User: Which surface of the target does this binder cover? The target is the N,N'-diacetylchitobiose-specific phosphotransferase enzyme IIA component from Vibrionaceae, and the design is a 77-residue minibinder.

Target: MSKIDLNENSPLLSEEYLMGLLCSAGNARSATMEAMRHARTGDIEESLKLLDQADEMLNKVHKDQTYLIGLDEGEGKIKMTLILTHIQDHIMTGMLCRDIASEIIELHKINRSK

Starting binder: SKYEEAERLIAEVGKLDPPMAERLMGILERTPSDYNTFIRMAAKQGDDEARRYLERRLQENYSVLRAAVRLAIPVNS

Predicted complex (target, then binder):
């Protein structure tokens, strides 16, 4: 049964599931930072590979975040516990870093092809 | 403020690549919107702890943006 009760019948919200989301978001953020470091030193192929890995992880957690917002239905049905708040923060930070990383890697790629 | 620090660094990118600086400014301007959805959810539930946490994190995320953009600026040889 779920260890975090969001009004029953929400098995996707178990403590194990939520910790998995947190880890995935953190791993994605780390991958985007590493990708930018590789791009800065000219390793564009590895940087793009890492960005692709980050995209895969973020797509998964973003779908679940969208699902949770949908369950709320604008009615306040989803309680914003401390752990859920941290998870949402990490997802948003990861997506921000990914968006920035995409642009920064492109800049380095362009500069090296000149 | 942290927002203004990020804005200044993006302006430095603009000296190298003006279209990229415009896209980065768009990301900076969208960041409050992403957080505001969850801030409003927390406020709707009266969860002041979650609301204040997210508001603080928004300000700290401007610092994350600044650090990431700094990595894009070429190092002088």
């Amino acid at each position: 049964m779920s260890k975090i009760d969001l009004n029953e019948n929400s098995p996707l919200l178990s403590e194990e599931y939520l910790m998995g989301l947190l880890c995935s978001a953190g791993n994605a953020r780390s991958a985007t930072m590493e990708a930018m470091r590789h791009a800065r030193t000219g390793d564009i192929e590895e940087s793009l590979k890492l960005l692709d890995q980050a995209d895969e992880m973020l797509n998964k957690v973003h779908k679940d975040q969208t699902y949770l917002i949908g369950l709320d239905e604008g009615e306040g049905k989803i309680k914003m516990t401390l752990i859920l708040t941290h998870i949402q923060d990490h997802i948003m930070t990861g997506m921000l870093c990914r968006d920035i990383a995409s642009e920064i890697i492109e800049l380095h790629k362009i500069n090296r092809s000149k | 403020s942290k927002y203004e620090e990020a804005e200044r660094l993006i302006a430095e990118v603009g000296k190298l690549d003006p279209p990229m600086a415009e896209r980065l400014m768009g990301i900076l301007e969208r960041t409050p919107s992403d957080y505001n959805t969850f801030i409003r959810m927390a406020a709707k539930q009266g969860d002041d702890e979650a609301r204040r946490y997210l508001e603080r994190r928004l300000q700290e995320n401007y610092s994350v943006l600044r650090a990431a953009v700094r990595l894009a600026i070429p190092v002088n040889s």

Expert: It covers a mostly helical face, where the target's nonpolar M92, L96, I100 and L107 lie among the acidic D89, D99 and E103, and it reaches the target loop around M80. The binder meets this surface with its second and third helices. All structures and binding effects here are computed rather than measured. Each trial is compared with the baseline, meaning the best design so far.

User: What does the replacement Y35F do?

Expert: Y35, in the binder's second helix, hydrogen-bonds to target D89 and T93 and rests against D89 and M92. With phenylalanine, computed binding goes down, so tyrosine stays. The variant has no reliably modelled pose, but since only the hydroxyl is removed, its hydrogen bonds probably matter.

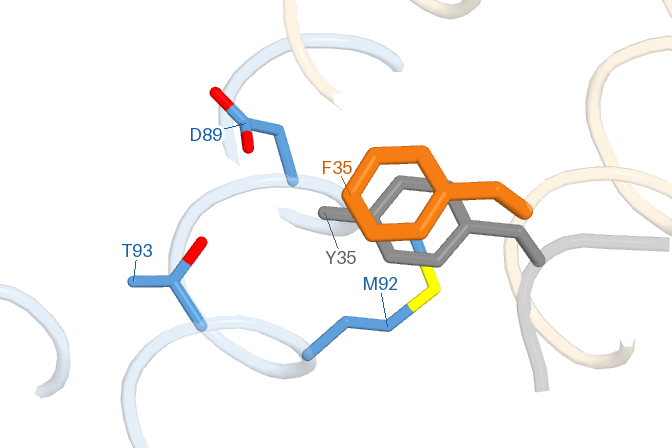
Y35F is shown with target D89, M92 and T93, with the old side chain gray, the new one orange and target residues blue. These views use one predicted model apiece and draw its polar contacts as dashes; only those that persist from model to model count as bonds in the text.

User: And L65E, in the third helix?

Expert: Binder L65 lies against target I100. Glutamate is predicted to impair binding and is not kept. No dependable pose emerges, though a likely cost is placing a charge against a hydrocarbon side chain that cannot compensate for the water it loses.

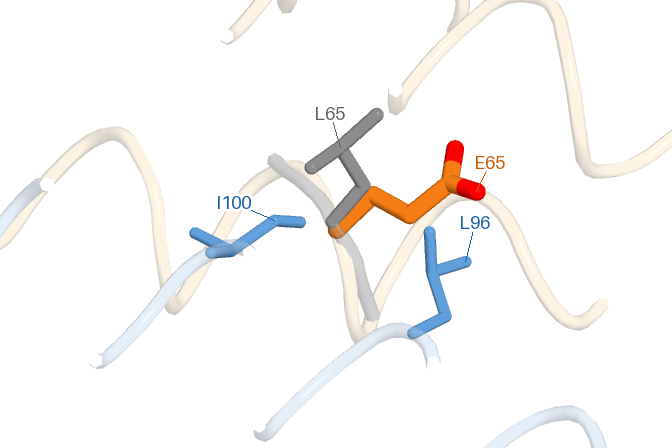
L65E appears beside target L96 and I100.

User: How does F38S fare?

Expert: F38, in the binder's second helix, nestles among target Q65, I69, M80, Q88 and M92. The serine variant is predicted to bind worse, leaving the baseline unchanged. Its placement is uncertain, but such a small polar side chain presumably leaves the ring's space unfilled.

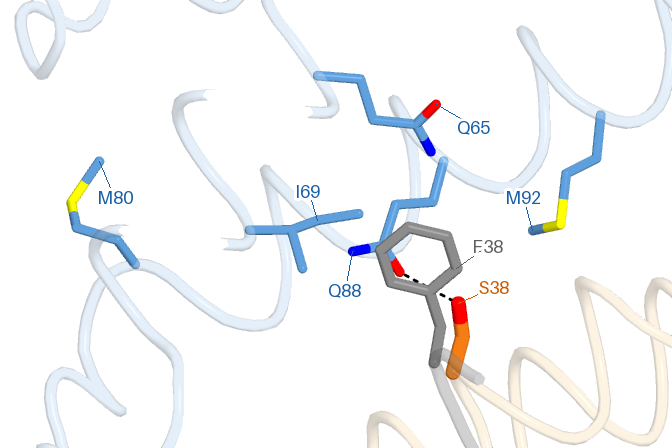
F38S is drawn among target Q65, I69, M80, Q88 and M92.

User: What about D34P?

Expert: D34, also in the binder's second helix, touches target M92. Predicted affinity increases, and D34P enters the baseline. Proline keeps the M92 contact, while binder Y35 loses its packing against target D89. A compact nonpolar ring may suit methionine better than a carboxylate does, and it may also steady the local backbone.

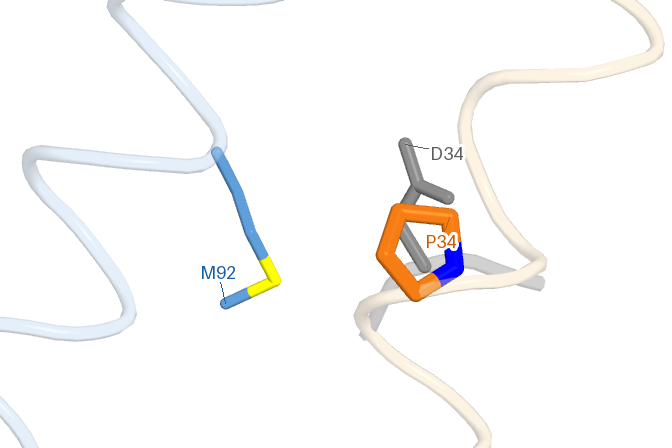
D34P is shown next to target M92.

User: What if that position changes again, with P34L?

Expert: Binder P34 sits against target M92. Exchanging it for leucine is expected to hurt, so proline remains. There is no trustworthy pose to inspect, but leucine is nonpolar too, which suggests that proline's compactness or rigidity counts for more than hydrophobicity alone.

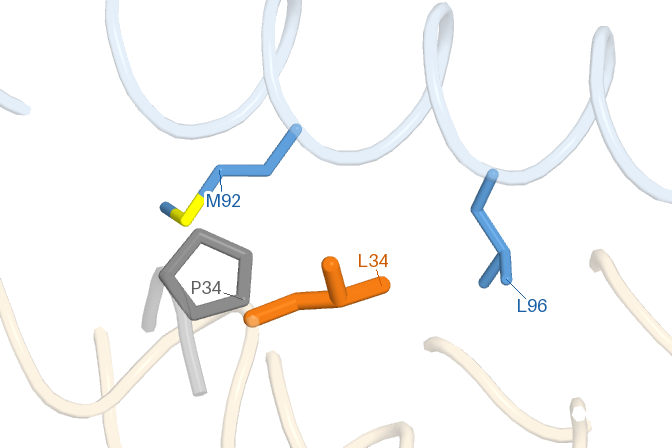
P34L appears with target M92 and L96.

User: What happens with N61Y?

Expert: N61, in the binder's third helix, hydrogen-bonds to target T93 and contacts both T93 and L96. Predicted affinity decreases, and asparagine is retained. The variant cannot be placed with confidence; tyrosine may be too long to reproduce the bond made by the short amide.

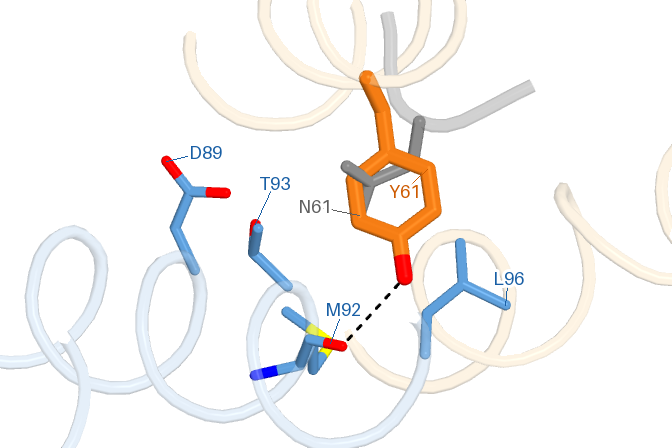
N61Y is drawn with target D89, M92, T93 and L96.

User: And V64A, a turn further along?

Expert: Binder V64 only grazes target C97. Alanine is predicted to improve binding, making the baseline D34P/V64A. It has no persistent target contact. Elsewhere, binder I27 and N61 lose packing against target I100 and T93, respectively, and binder R57 is no longer close to the similarly charged target R29. Reduced repulsion could contribute, but the contacts do not clearly explain the gain.

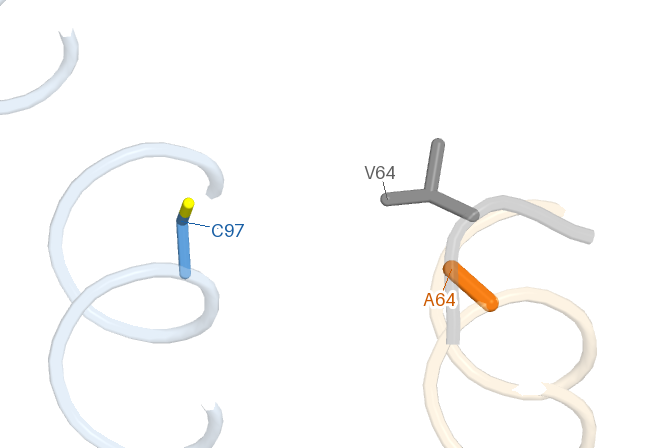
V64A is shown near target C97.

User: What does the Q45M trial show?

Expert: Q45, toward the end of the binder's second helix, hydrogen-bonds to the backbone of target G76, I78 and M80 and leans on G76 and K79. Computed binding goes down sharply with methionine, which is dropped. No reliable pose results, plausibly because methionine lacks the amide that engages this loop.

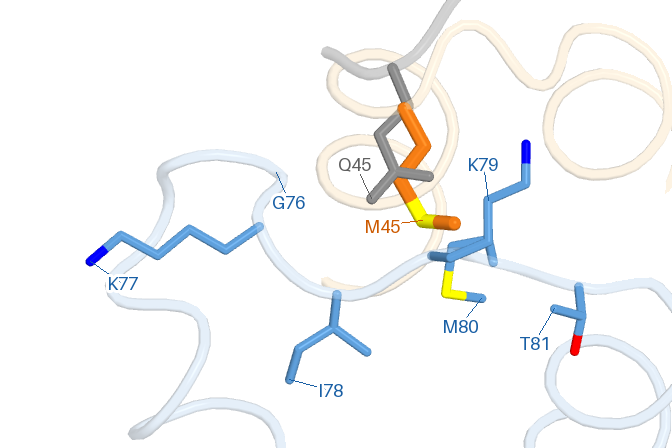
Q45M, laid onto the earlier design's pose, appears with target G76, K77, I78, K79, M80 and T81.

User: And Q45N?

Expert: This starts from the same binder glutamine, bonded to the target loop's backbone. The variant is predicted to bind far better, and the baseline becomes D34P/Q45N/V64A. N45 touches target G76 and hydrogen-bonds to its backbone. Binder D47 gains packing and a backbone hydrogen bond at target M80, and binder M41 reaches target I69, although binder K44 loses target G74. The shorter amide may let its neighbors settle against the target while still holding the loop.

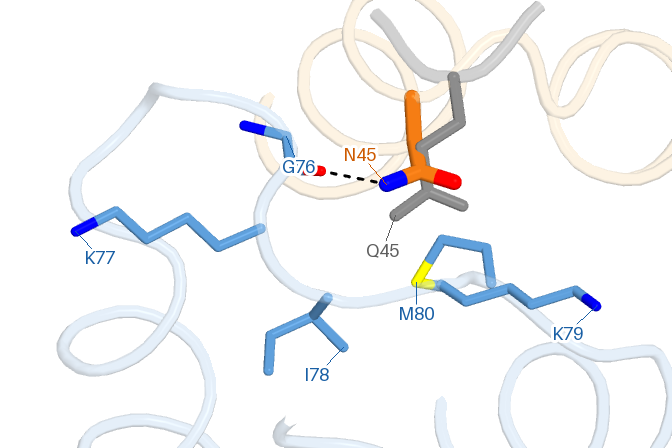
Q45N is drawn beside target G76, K77, I78, K79 and M80.

User: What is the effect of D47A?

Expert: D47, in a binder loop, lies against target M80 and hydrogen-bonds to its backbone. Alanine is expected to hurt greatly, so the baseline stands. The pose is unresolved, but losing the carboxylate probably removes an acceptor for the target's backbone NH.

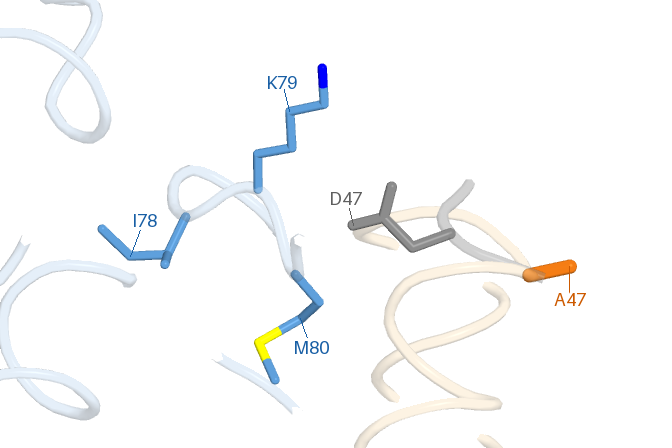
D47A, overlaid on the earlier design's pose, is shown with target I78, K79 and M80.

User: How about D47P?

Expert: It replaces the same binder aspartate at target M80. Predicted affinity decreases steeply, and D47 stays. No convincing pose is available. Proline's side chain cannot accept a hydrogen bond either, and its ring might also distort the binder loop.

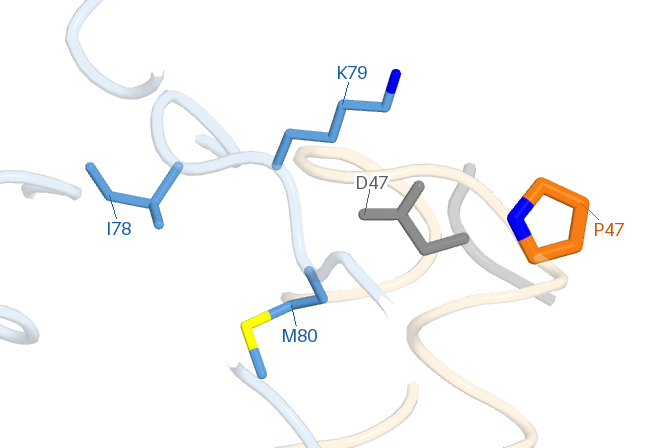
D47P is laid onto the earlier design's pose beside target I78, K79 and M80.

User: What does F38S do on the current baseline?

Expert: Binder F38 now contacts target L68 as well as Q65, I69, M80, Q88 and M92. Serine is predicted to impair binding severely and is set aside, again without a dependable pose. The replacements carried forward apparently do not relieve the need to fill this pocket.

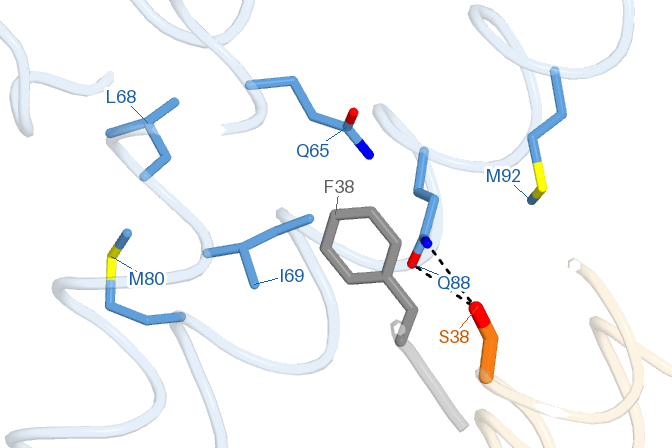
F38S appears among target Q65, L68, I69, M80, Q88 and M92.

User: And A72V?

Expert: A72, in the binder's third helix, touches target I104. Computed binding is about the same, so the baseline keeps alanine. Valine meets target L107 instead, and binder D47 gains a salt bridge to target K79, while binder L24 and I73 lose contact with target E103 and L107, respectively. These shifts may roughly cancel.

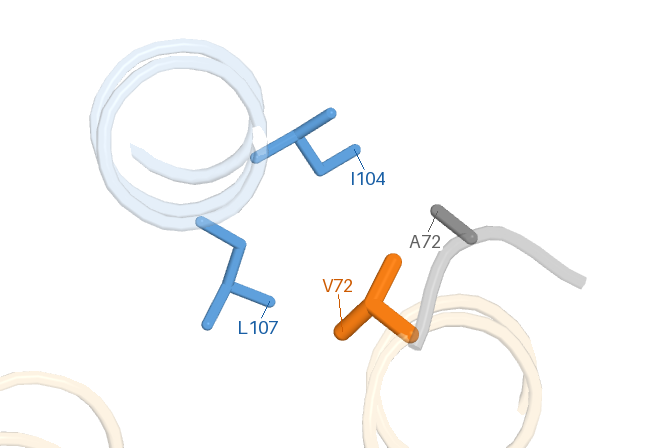
A72V is shown with target I104 and L107.

User: What comes of D47Y?

Expert: In the baseline, binder D47 still contacts target M80 and bonds to its backbone. The tyrosine variant is predicted to bind far worse and is not adopted. Its pose is uncertain, but together with alanine and proline, it suggests that this site favors a short hydrogen-bond acceptor.

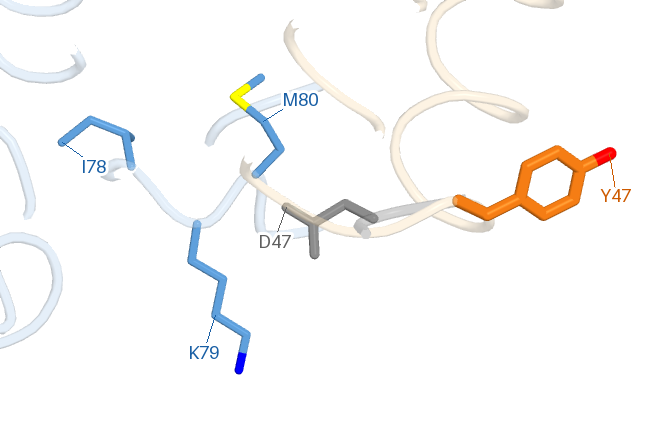
D47Y, superimposed on the earlier design's pose, appears with target I78, K79 and M80.

User: How does N45H compare with the baseline?

Expert: Binder N45 rests on target G76 and hydrogen-bonds to its backbone. With histidine, computed binding goes down a long way, so asparagine remains. H45 touches target K79 and lacks the G76 bond. Binder D47 loses its bond to target M80, and binder F38 and M41 lose target L68 and I78, respectively. Histidine can form hydrogen bonds, so the likely problem is the ring's shape, which seems to unsettle the surrounding contacts.

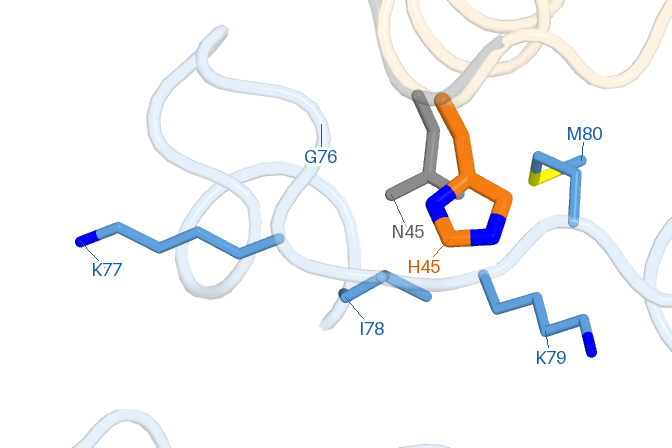
N45H is drawn with target G76, K77, I78, K79 and M80.

User: What about R30L?

Expert: R30, in the binder's second helix, forms a salt bridge with target D99. Predicted affinity decreases greatly, and arginine is kept. Leucine finds no lasting target contact. Binder M20 and I27 gain contacts with target E103 and I100, respectively, but binder M41 loses target I69, binder I73 loses target L107, and binder N45 loses its bond to target G76. The missing charge pair is probably the main cost.

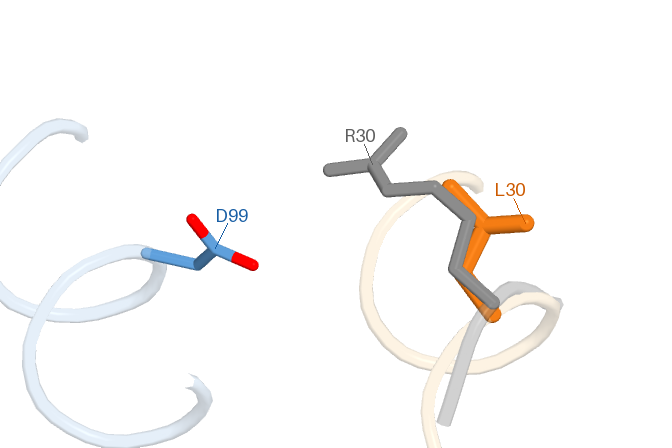
R30L is shown near target D99.

User: And its neighbor, T31V?

Expert: Binder T31 just brushes target L96. Predicted affinity is essentially unchanged, so threonine stays. Valine does pack against L96, while binder L24 loses contact with target E103. Swapping a hydroxyl for a methyl group may add too little to matter here.

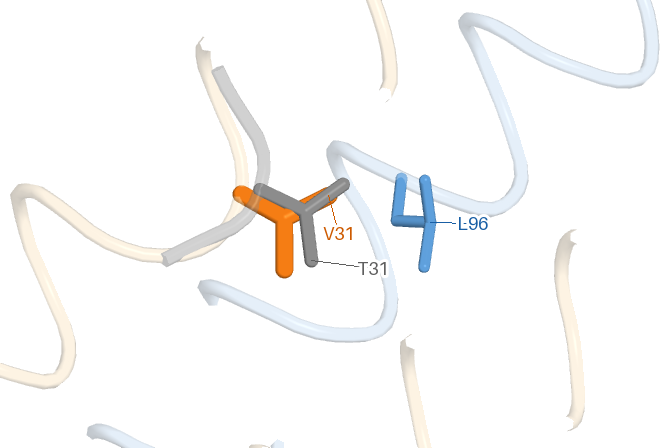
T31V appears beside target L96.

User: What does N76L do?

Expert: N76, at the end of the binder's third helix, has no consistent contact with the target. Leucine is expected to help and joins the baseline. It lies against target L107, which binder A72 and V75 now also touch, and V75 reaches target N111. Binder A68 and I73 lose target I100 and L107, respectively. The gain plausibly comes from a nonpolar cluster forming around L107.

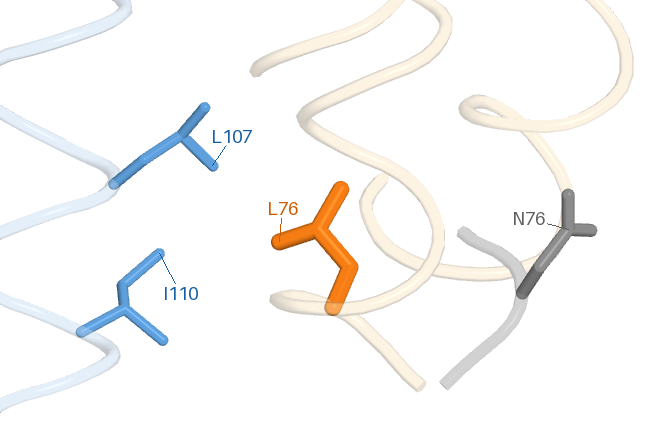
N76L is shown with target L107 and I110, with the old binder laid onto the new pose.

User: Which design comes out best overall?

Expert: D34P/Q45N/V64A/N76L, which is predicted to bind far better than the start and has a confidently modelled interface.

Its sequence: SKYEEAERLIAEVGKLDPPMAERLMGILERTPSPYNTFIRMAAKNGDDEARRYLERRLQENYSALRAAVRLAIPVLS

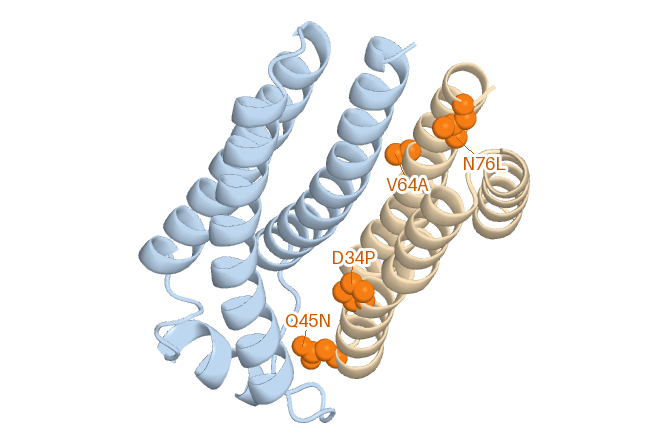
The whole final complex shows the target in pale blue and the binder in pale orange, with the side chains of D34P/Q45N/V64A/N76L as orange spheres.

User: So what does this target want from a binder?

Expert: The predictions favor nonpolar packing along the helical face, held in register by well-placed polar groups. For packing, they favor the binder's aromatic F38 in the pocket around target I69, M80 and M92, compact P34 against target M92, and leucines at binder positions 65 and 76 against target I100 and L107.

Among the polar contacts, they favor binder Y35, whose hydroxyl reaches target D89 and T93, the small amide of binder N61 at target T93, and positively charged binder R30 opposite target D99. At the target loop, the preference is for short side chains that bond to backbone, namely binder N45 and D47. In the final model, N45 bonds to target K3 and the backbone of I78, so its exact partners vary, while D47 bonds to the backbone of target M80 and pairs with K79.

Alanine is favored over valine at binder position 64 for unclear reasons, and valine at 31 or 72 makes little computed difference. The predictions argue against leucine at binder position 34, a bulky ring at 61 and a negative charge at 65. The largest expected losses come from shrinking the binder's F38, removing the charge of its R30, or giving up its short polar side chains at 45 and 47.